# A nanobody against a barstar-domain protein, swap by swap

A tyrosine just beyond two consecutive prolines marked one loop of the binding site on the target, a barstar (barnase inhibitor) domain-containing protein from Pectobacteriaceae. The binder was a 120-residue nanobody. All structures and binding effects described here came from computation, not measurement.

Target sequence: MSLHFFQADGFTGLVNRYKSHGYVTISAYFNQAKNIYDVFDEIKASLPLDPPLYSLCNFDAFSDSLFGGLDSLGEHKICVFLVDLKNALKNDDENYSVILDILSDNVSYLKTEGRQVFFFIS

Starting nanobody: EVQLVESGGGLVQPGGSLRLSCTTSTSMSNVVRAGWYRQAPGKQRELVASISRSGSTGYADSMKGRFTISRDNARNTVFLEMNNLTTEDTAVYYCNAIVLLGGSEVTPYWGQGTQVTVSS

Backbone model:
């Protein structure tokens, strides 16, 4: 329910809409990513992970660090935009699905901490 | 809008030391996480060290014990002290910061990079 798919050309409109309603927005751009390792490089560089990630590709660590990072922002309303993620992993459905599961789990865990989080994926 | 300026790179002999600095144009209270990355020619960019807003630090395994990241909030600066350098540490070193601007947007920023060359 809190994972939303969008067309990349609608990105600016969505960001501005949610900002105007008091959401803190976070964006990561995967347009240069060609594989799961490139995706993790952008995740490490763009998302507020706590603790930071040092491995090339560790999904359990990503799940834990995403929760820690989003919770530590101290914000009640958060939108995370993952621009071109689906395209970056178009030939890697298995890893794409794992990432979606991690995002969904994080929505549930953050809700118990009083945080409303939406993930927007294109 | 936020600028990160690196300094302190240069040429050093193997076994030597360097201290890199990254000065931010925003208060360090806005910096959710800062870190140092490096990229050698023909290699992927790799995370070297990071420091969170709470002061928690982390290091890539190959740098542990040789490199130290720290921050000076009064000077809006993040440091990387590098000791016992080898030729394999030769790379461009980039400062990265994830910044919460105006309470509404979390954005990554990158410096232009500073060259570190370790050679005899």
């Amino acid at each position: 329910m809190s994972l939303h798919f969008f067309q990349a050309d609608g990105f600016t409109g969505l960001v501005n809409r949610y900002k105007s309603h008091g959401y803190v927005t976070i964006s990561a751009y995967f347009n240069q990513a060609k594989n799961i390792y490139d995706v993790f490089d952008e995740i490490k560089a763009s998302l507020p992970l706590d603790p930071p990630l040092y491995s090339l590709c560790n999904f359990d660590a990503f799940s834990d660090s995403l929760f820690g990072g989003l919770d530590s922002l101290g914000e009640h309303k958060i939108c995370v935009f993952l621009v071109d993620l689906k395209n970056a992993l178009k030939n890697d459905d298995e890893n794409y699905s794992v990432i979606l599961d991690i995002l969904s789990d994080n929505v549930s865990y953050l809700k118990t901490e009083g945080r409303q989080v939406f993930f927007f994926i294109s | 809008e936020v600028q990160l300026v690196e300094s302190g790179g240069g040429l050093v002999q193997p076994g030597g030391s360097l201290r890199l600095s990254c000065t931010t144009s925003t208060s360090m209270s806005n910096v959710v996480r800062a870190g140092w990355y490096r990229q050698a020619p023909g290699k992927q960019r790799e995370l070297v060290a990071s420091i969170s807003r709470s002061g928690s630090t982390g290091y890539a395994d190959s740098m542990k014990g040789r490199f130290t990241i720290s921050r000076d909030n009064a000077r809006n600066t993040v440091f990387l002290e590098m000791n016992n350098l080898t030729t394999e540490d030769t790379a461009v070193y980039y400062c990265n910061a994830i910044v919460l601007l105006g309470g509404s947007e979390v954005t990554p920023y990158w410096g232009q990079g500073t060259q570190v060359t370790v050679s005899s």

Numbering runs sequentially along each chain and follows no antibody scheme. Each variant was built on, and compared with, the best design so far, called the reference.

## Around the target's Y54 and S46

Set against the starting reference, G58L was predicted to bind more weakly. In the binder's CDR2, G58 had made a backbone hydrogen bond to target Y54. Leucine instead lay against target P52, L53 and Y54, while the binder lost polar links from Y37, R45 and S50 to target K44, D41 and Y54. Glycine may have allowed a closer fit to this loop.

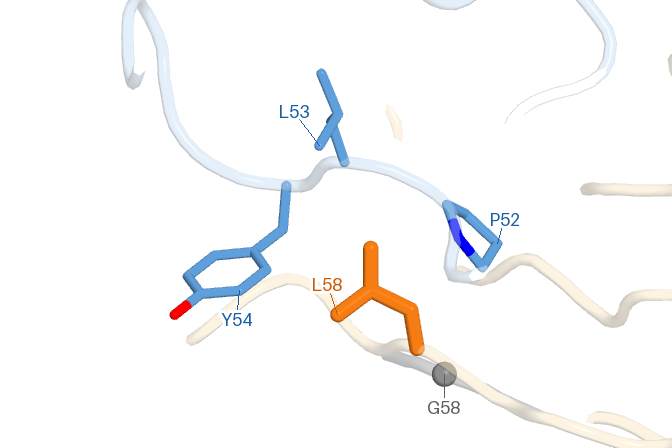
The G58L swap, with the old residue in gray, the new side chain in orange and target P52, L53 and Y54 in blue. These views use one predicted model apiece and draw its polar contacts as dashes; the text follows the consensus of the predictions, so the two can differ.

The next variant was I98H, in CDR3, and its modelled binding was weaker than the reference's. Isoleucine had rested on target S46 and L47. Histidine kept S46, left L47 and hydrogen-bonded to the backbone of target A45. The nanobody also shifted, suggesting that the polar ring was hard to accommodate.

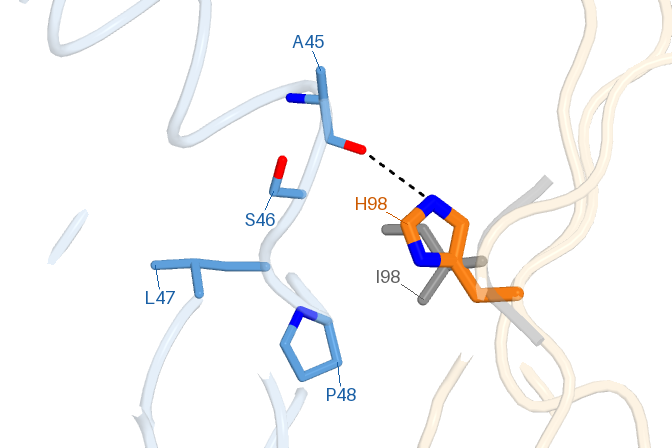
I98H beside target A45, S46, L47 and P48.

Predicted affinity after S50H and S104D together stood about level with the reference, so neither was kept. In CDR2, H50 retained contact with target P52 and reached K44, but gave up serine's hydrogen bond to Y54. In CDR3, D104 kept the backbone pairing with target T25 and lost a second bond to it. Either swap could have masked the other's effect.

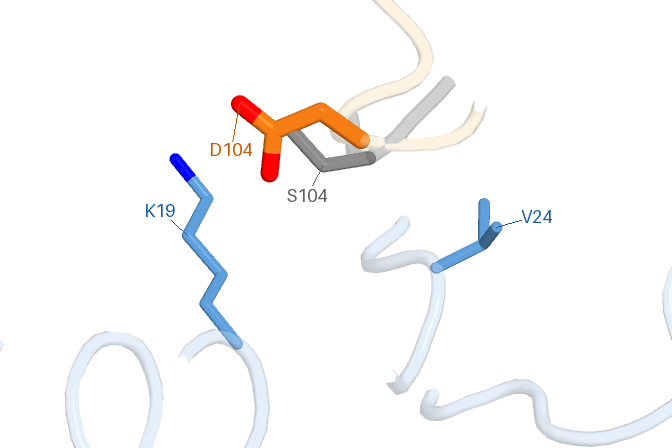
S104D with target K19 and V24.

## Around the target's D50 and E75

According to the model, S52R likely diminished binding. This CDR2 serine had no steady target contact, whereas arginine lay against target D50 and formed a salt bridge with it. Binder S50, however, lost its contact with target P52. Fitting in the long side chain may have cost more than the charge pair returned.

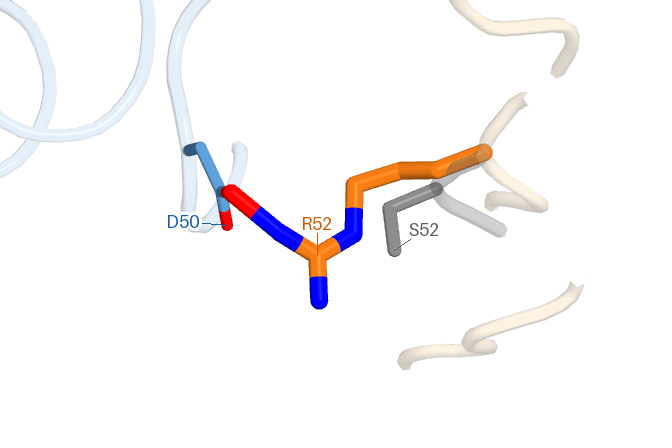
S52R next to target D50.

With G103N applied to CDR3, computed binding stayed about flat, and the reference was retained. Glycine had only grazed target V24, and asparagine merely brushed V24 and E75. Elsewhere, binder Q44 gained a hydrogen bond to target D38, while binder R45 and Y59 lost their links to the target.

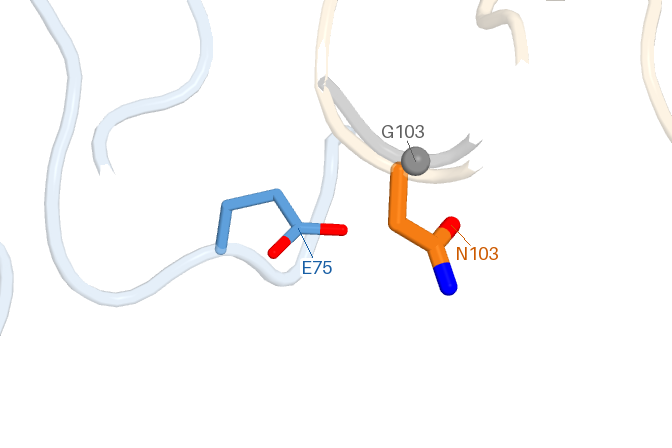
G103N near target E75.

## The target's K44–S46 helix end and neighboring loops

The predicted effect of I98V was favorable, and this variant became the reference. One carbon smaller than isoleucine, valine kept contact with target S46 and released L47. In CDR1, binder V32 now reached target P48, and binder R33 reached target L49 and the L47 backbone. The smaller residue may have let CDR1 settle closer. The same polar links lost with G58L disappeared here too, so their loss alone was a poor guide to the outcome.

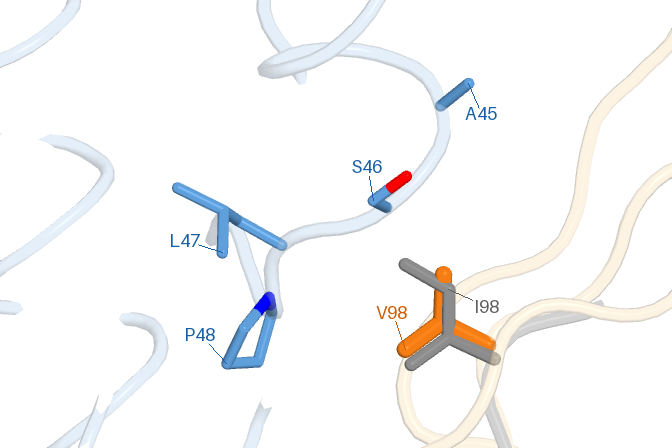
I98V against target A45, S46, L47 and P48.

Compared with this new reference, R53H was weaker in the prediction. The CDR2 arginine had only skimmed target S72, and histidine found no steady partner. So faint a contact did little to explain the decline.

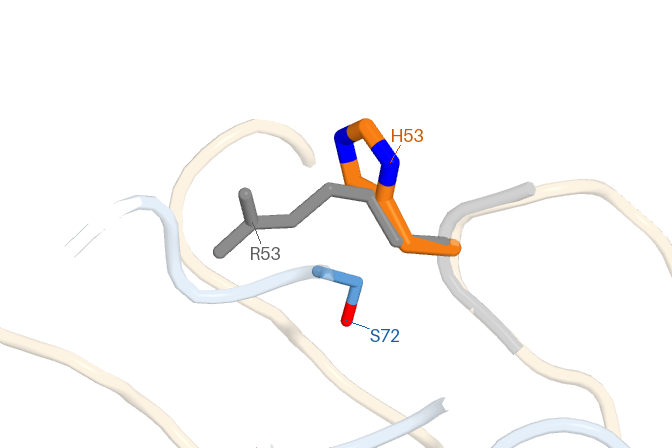
R53H near target S72.

For the S52F variant, predicted binding was far weaker than the reference's. Unlike in the starting design, binder S52 now hydrogen-bonded to target D50 and sat against D50 and P52. With phenylalanine, the nanobody could not be placed reliably, leaving no new contacts to interpret. Together with S52R, this suggested that the position had little room for bulk.

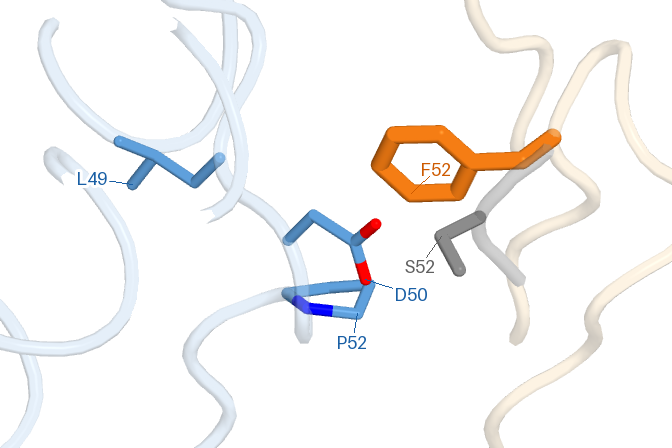
S52F with target L49, D50 and P52.

Modelled affinity after S50L fell below that of the reference. Both serine and leucine touched target P52, but the surroundings changed: binder R33 lost its hold on target L47 and L49 and bonded to the A45 backbone instead. Leucine may have disturbed its neighbor while finding no new partner of its own.

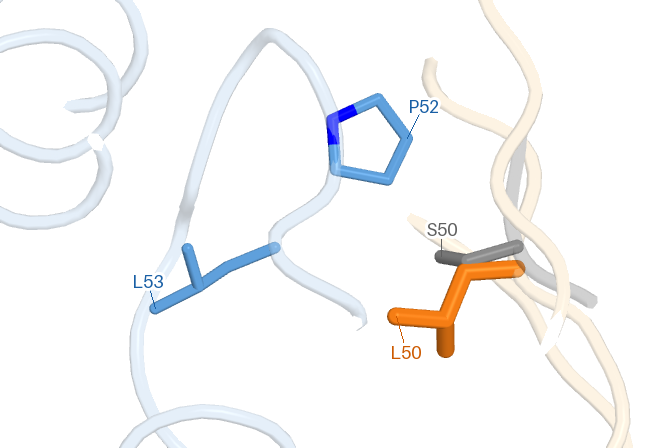
S50L beside target P52 and L53.

The model indicated that P108Q, in CDR3, likely weakened binding greatly. Proline had rested on target S46, and glutamine touched both A45 and S46. Despite some gains elsewhere, binder R33 lost target L49 and binder S52 lost target P52. Because proline restricts the backbone, it may have held CDR3 in a useful shape.

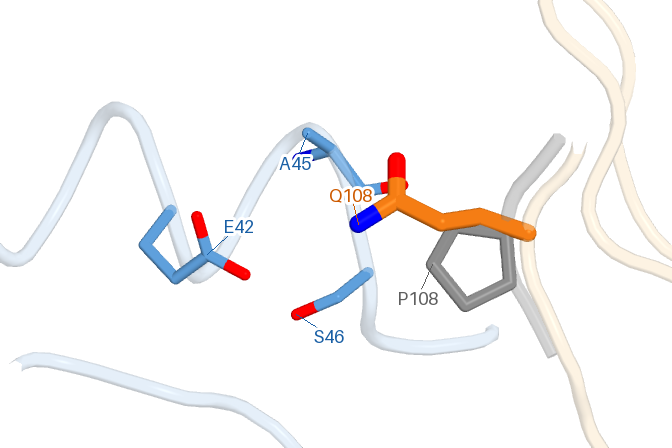
P108Q with target E42, A45 and S46.

When R33K was applied to CDR1, predicted binding went up, and the swap joined I98V in the reference. Lysine preserved arginine's hydrogen bond to the target K44 backbone and its contact with L49, but dropped the bond to the L47 backbone. Its slimmer tip perhaps suited this spot better than arginine's broad guanidinium group.

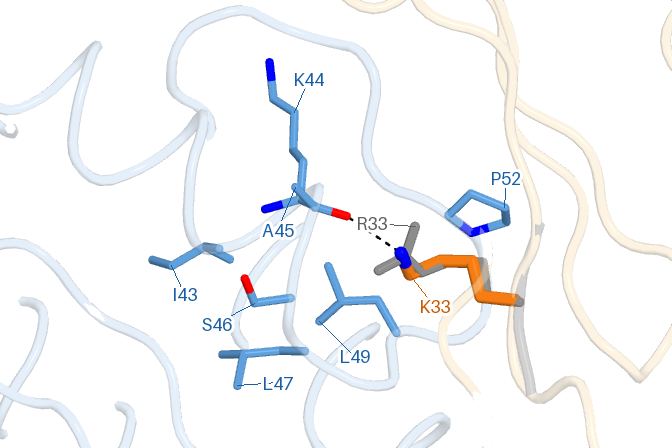
R33K among target K44, L47, L49 and P52.

## The target's K19 and E75

The paired CDR3 swaps G103H and E105T had a favorable computed effect, and both entered the reference. Where glycine had hardly reached target V24 and E75, histidine lay against E75 and hydrogen-bonded to it. Binder L100 also gained contact with E75. Threonine replaced glutamate's packing and salt bridge at target K19 with a hydrogen bond. Better coverage of E75 was a plausible reason, but neither swap was tested alone, so the credit belonged to the pair.

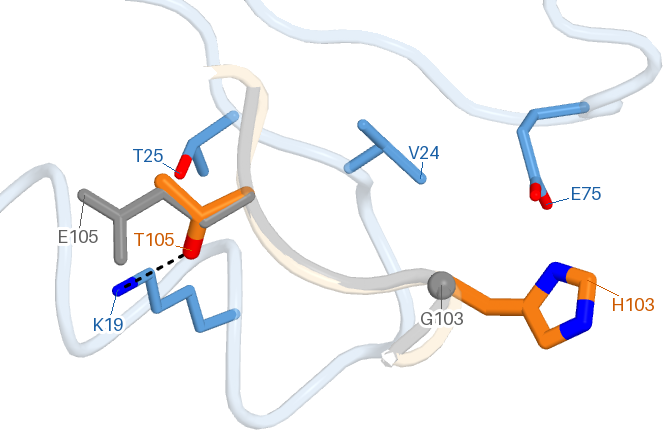
G103H and E105T with target K19, V24, T25 and E75.

## The target's stretch from K44 to P52

Relative to that reference, V98I was predicted to be weaker. Restoring isoleucine added contacts with target A45 and L47 to the one valine made with S46. Valine had thus been preferred in two backgrounds, suggesting that the extra contacts reflected crowding.

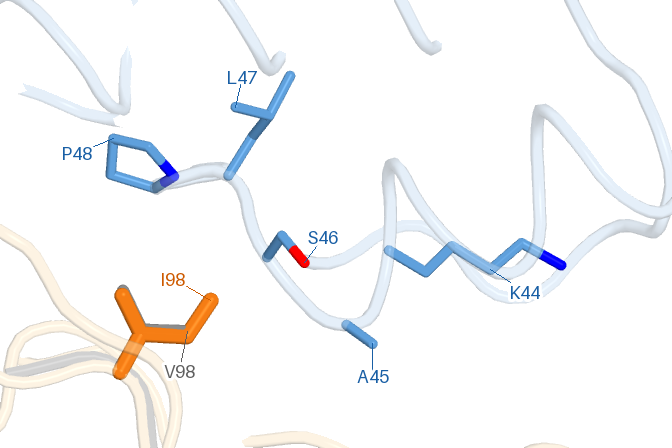
V98I along target K44 through P48.

The K33L variant had stronger modelled binding than the reference and replaced it. Leucine gave up the hydrogen bond to the target K44 backbone, kept L49 and added P52. Both partners are nonpolar, and burying a charge means stripping away its water. The progression from arginine to lysine to leucine was consistent with a site suited to a compact hydrophobic group.

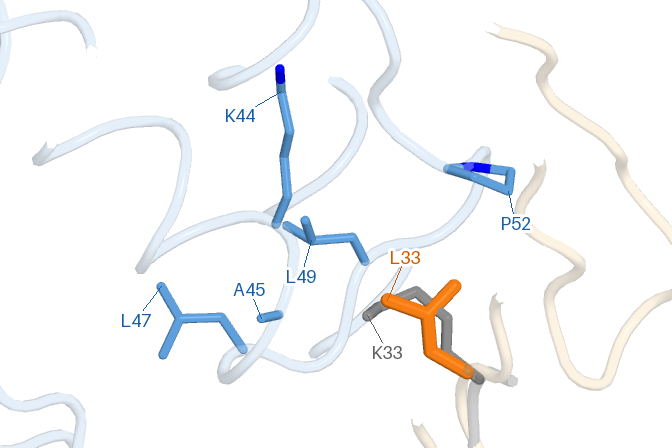
K33L among target K44, L47, L49 and P52.

Expected affinity after V98K stood far below the reference's. Valine had touched only target S46, whereas lysine pressed against A45, S46 and L47 and hydrogen-bonded to the K44 and A45 backbones. Binder T105 gained a bond to target T25, but binder V32, L47 and S52 lost target P48, Y54 and P52, respectively. A long, charged residue here probably disrupted the wider fit.

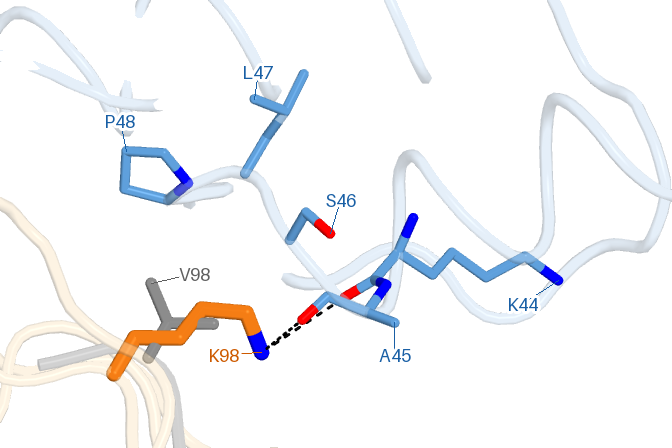
V98K along target K44 through P48.

## The whole interface

The best design carried R33L, I98V, G103H and E105T. Its predicted binding was far better than the starting nanobody's, and its interface was modelled with confidence.

Final nanobody: EVQLVESGGGLVQPGGSLRLSCTTSTSMSNVVLAGWYRQAPGKQRELVASISRSGSTGYADSMKGRFTISRDNARNTVFLEMNNLTTEDTAVYYCNAVVLLGHSTVTPYWGQGTQVTVSS

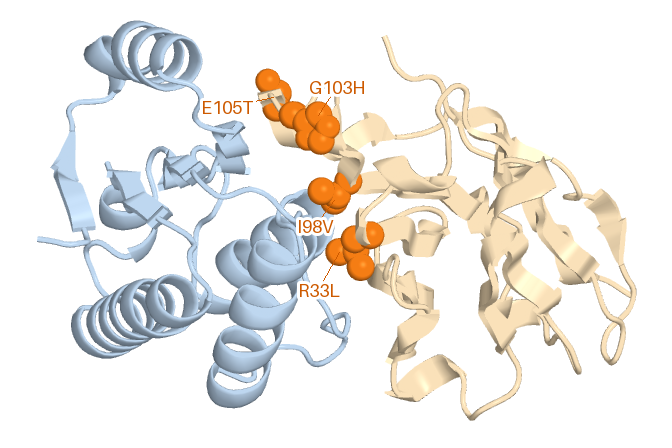
The final complex, with the target in pale blue, the binder in pale orange and the side chains changed from the start as orange spheres.

The predictions favored a binder that met the target's S46–P52 stretch with compact nonpolar side chains: leucine at 33, valine at 98 and proline at 108. In CDR2 they favored small residues along the target's D50–Y54 loop, with serine at 50 and 52 and glycine at 58. Arginine was preferred to histidine at 53 and bonded to the target S72 backbone in the final model. In CDR3, H103 and T105 were favored together, offering hydrogen bonds to target E75 and K19.

Binder S104 and V106 also paired through their backbones with target T25, while binder V32, L47, L100 and W110 supplied packing that no swap tested directly. The changes to avoid were bulk at 52, leucine at 50 or 58, the larger residues tried at 98, and glutamine in place of P108. A new hydrogen bond or salt bridge did not by itself ensure better predicted binding, especially when the surrounding packing suffered.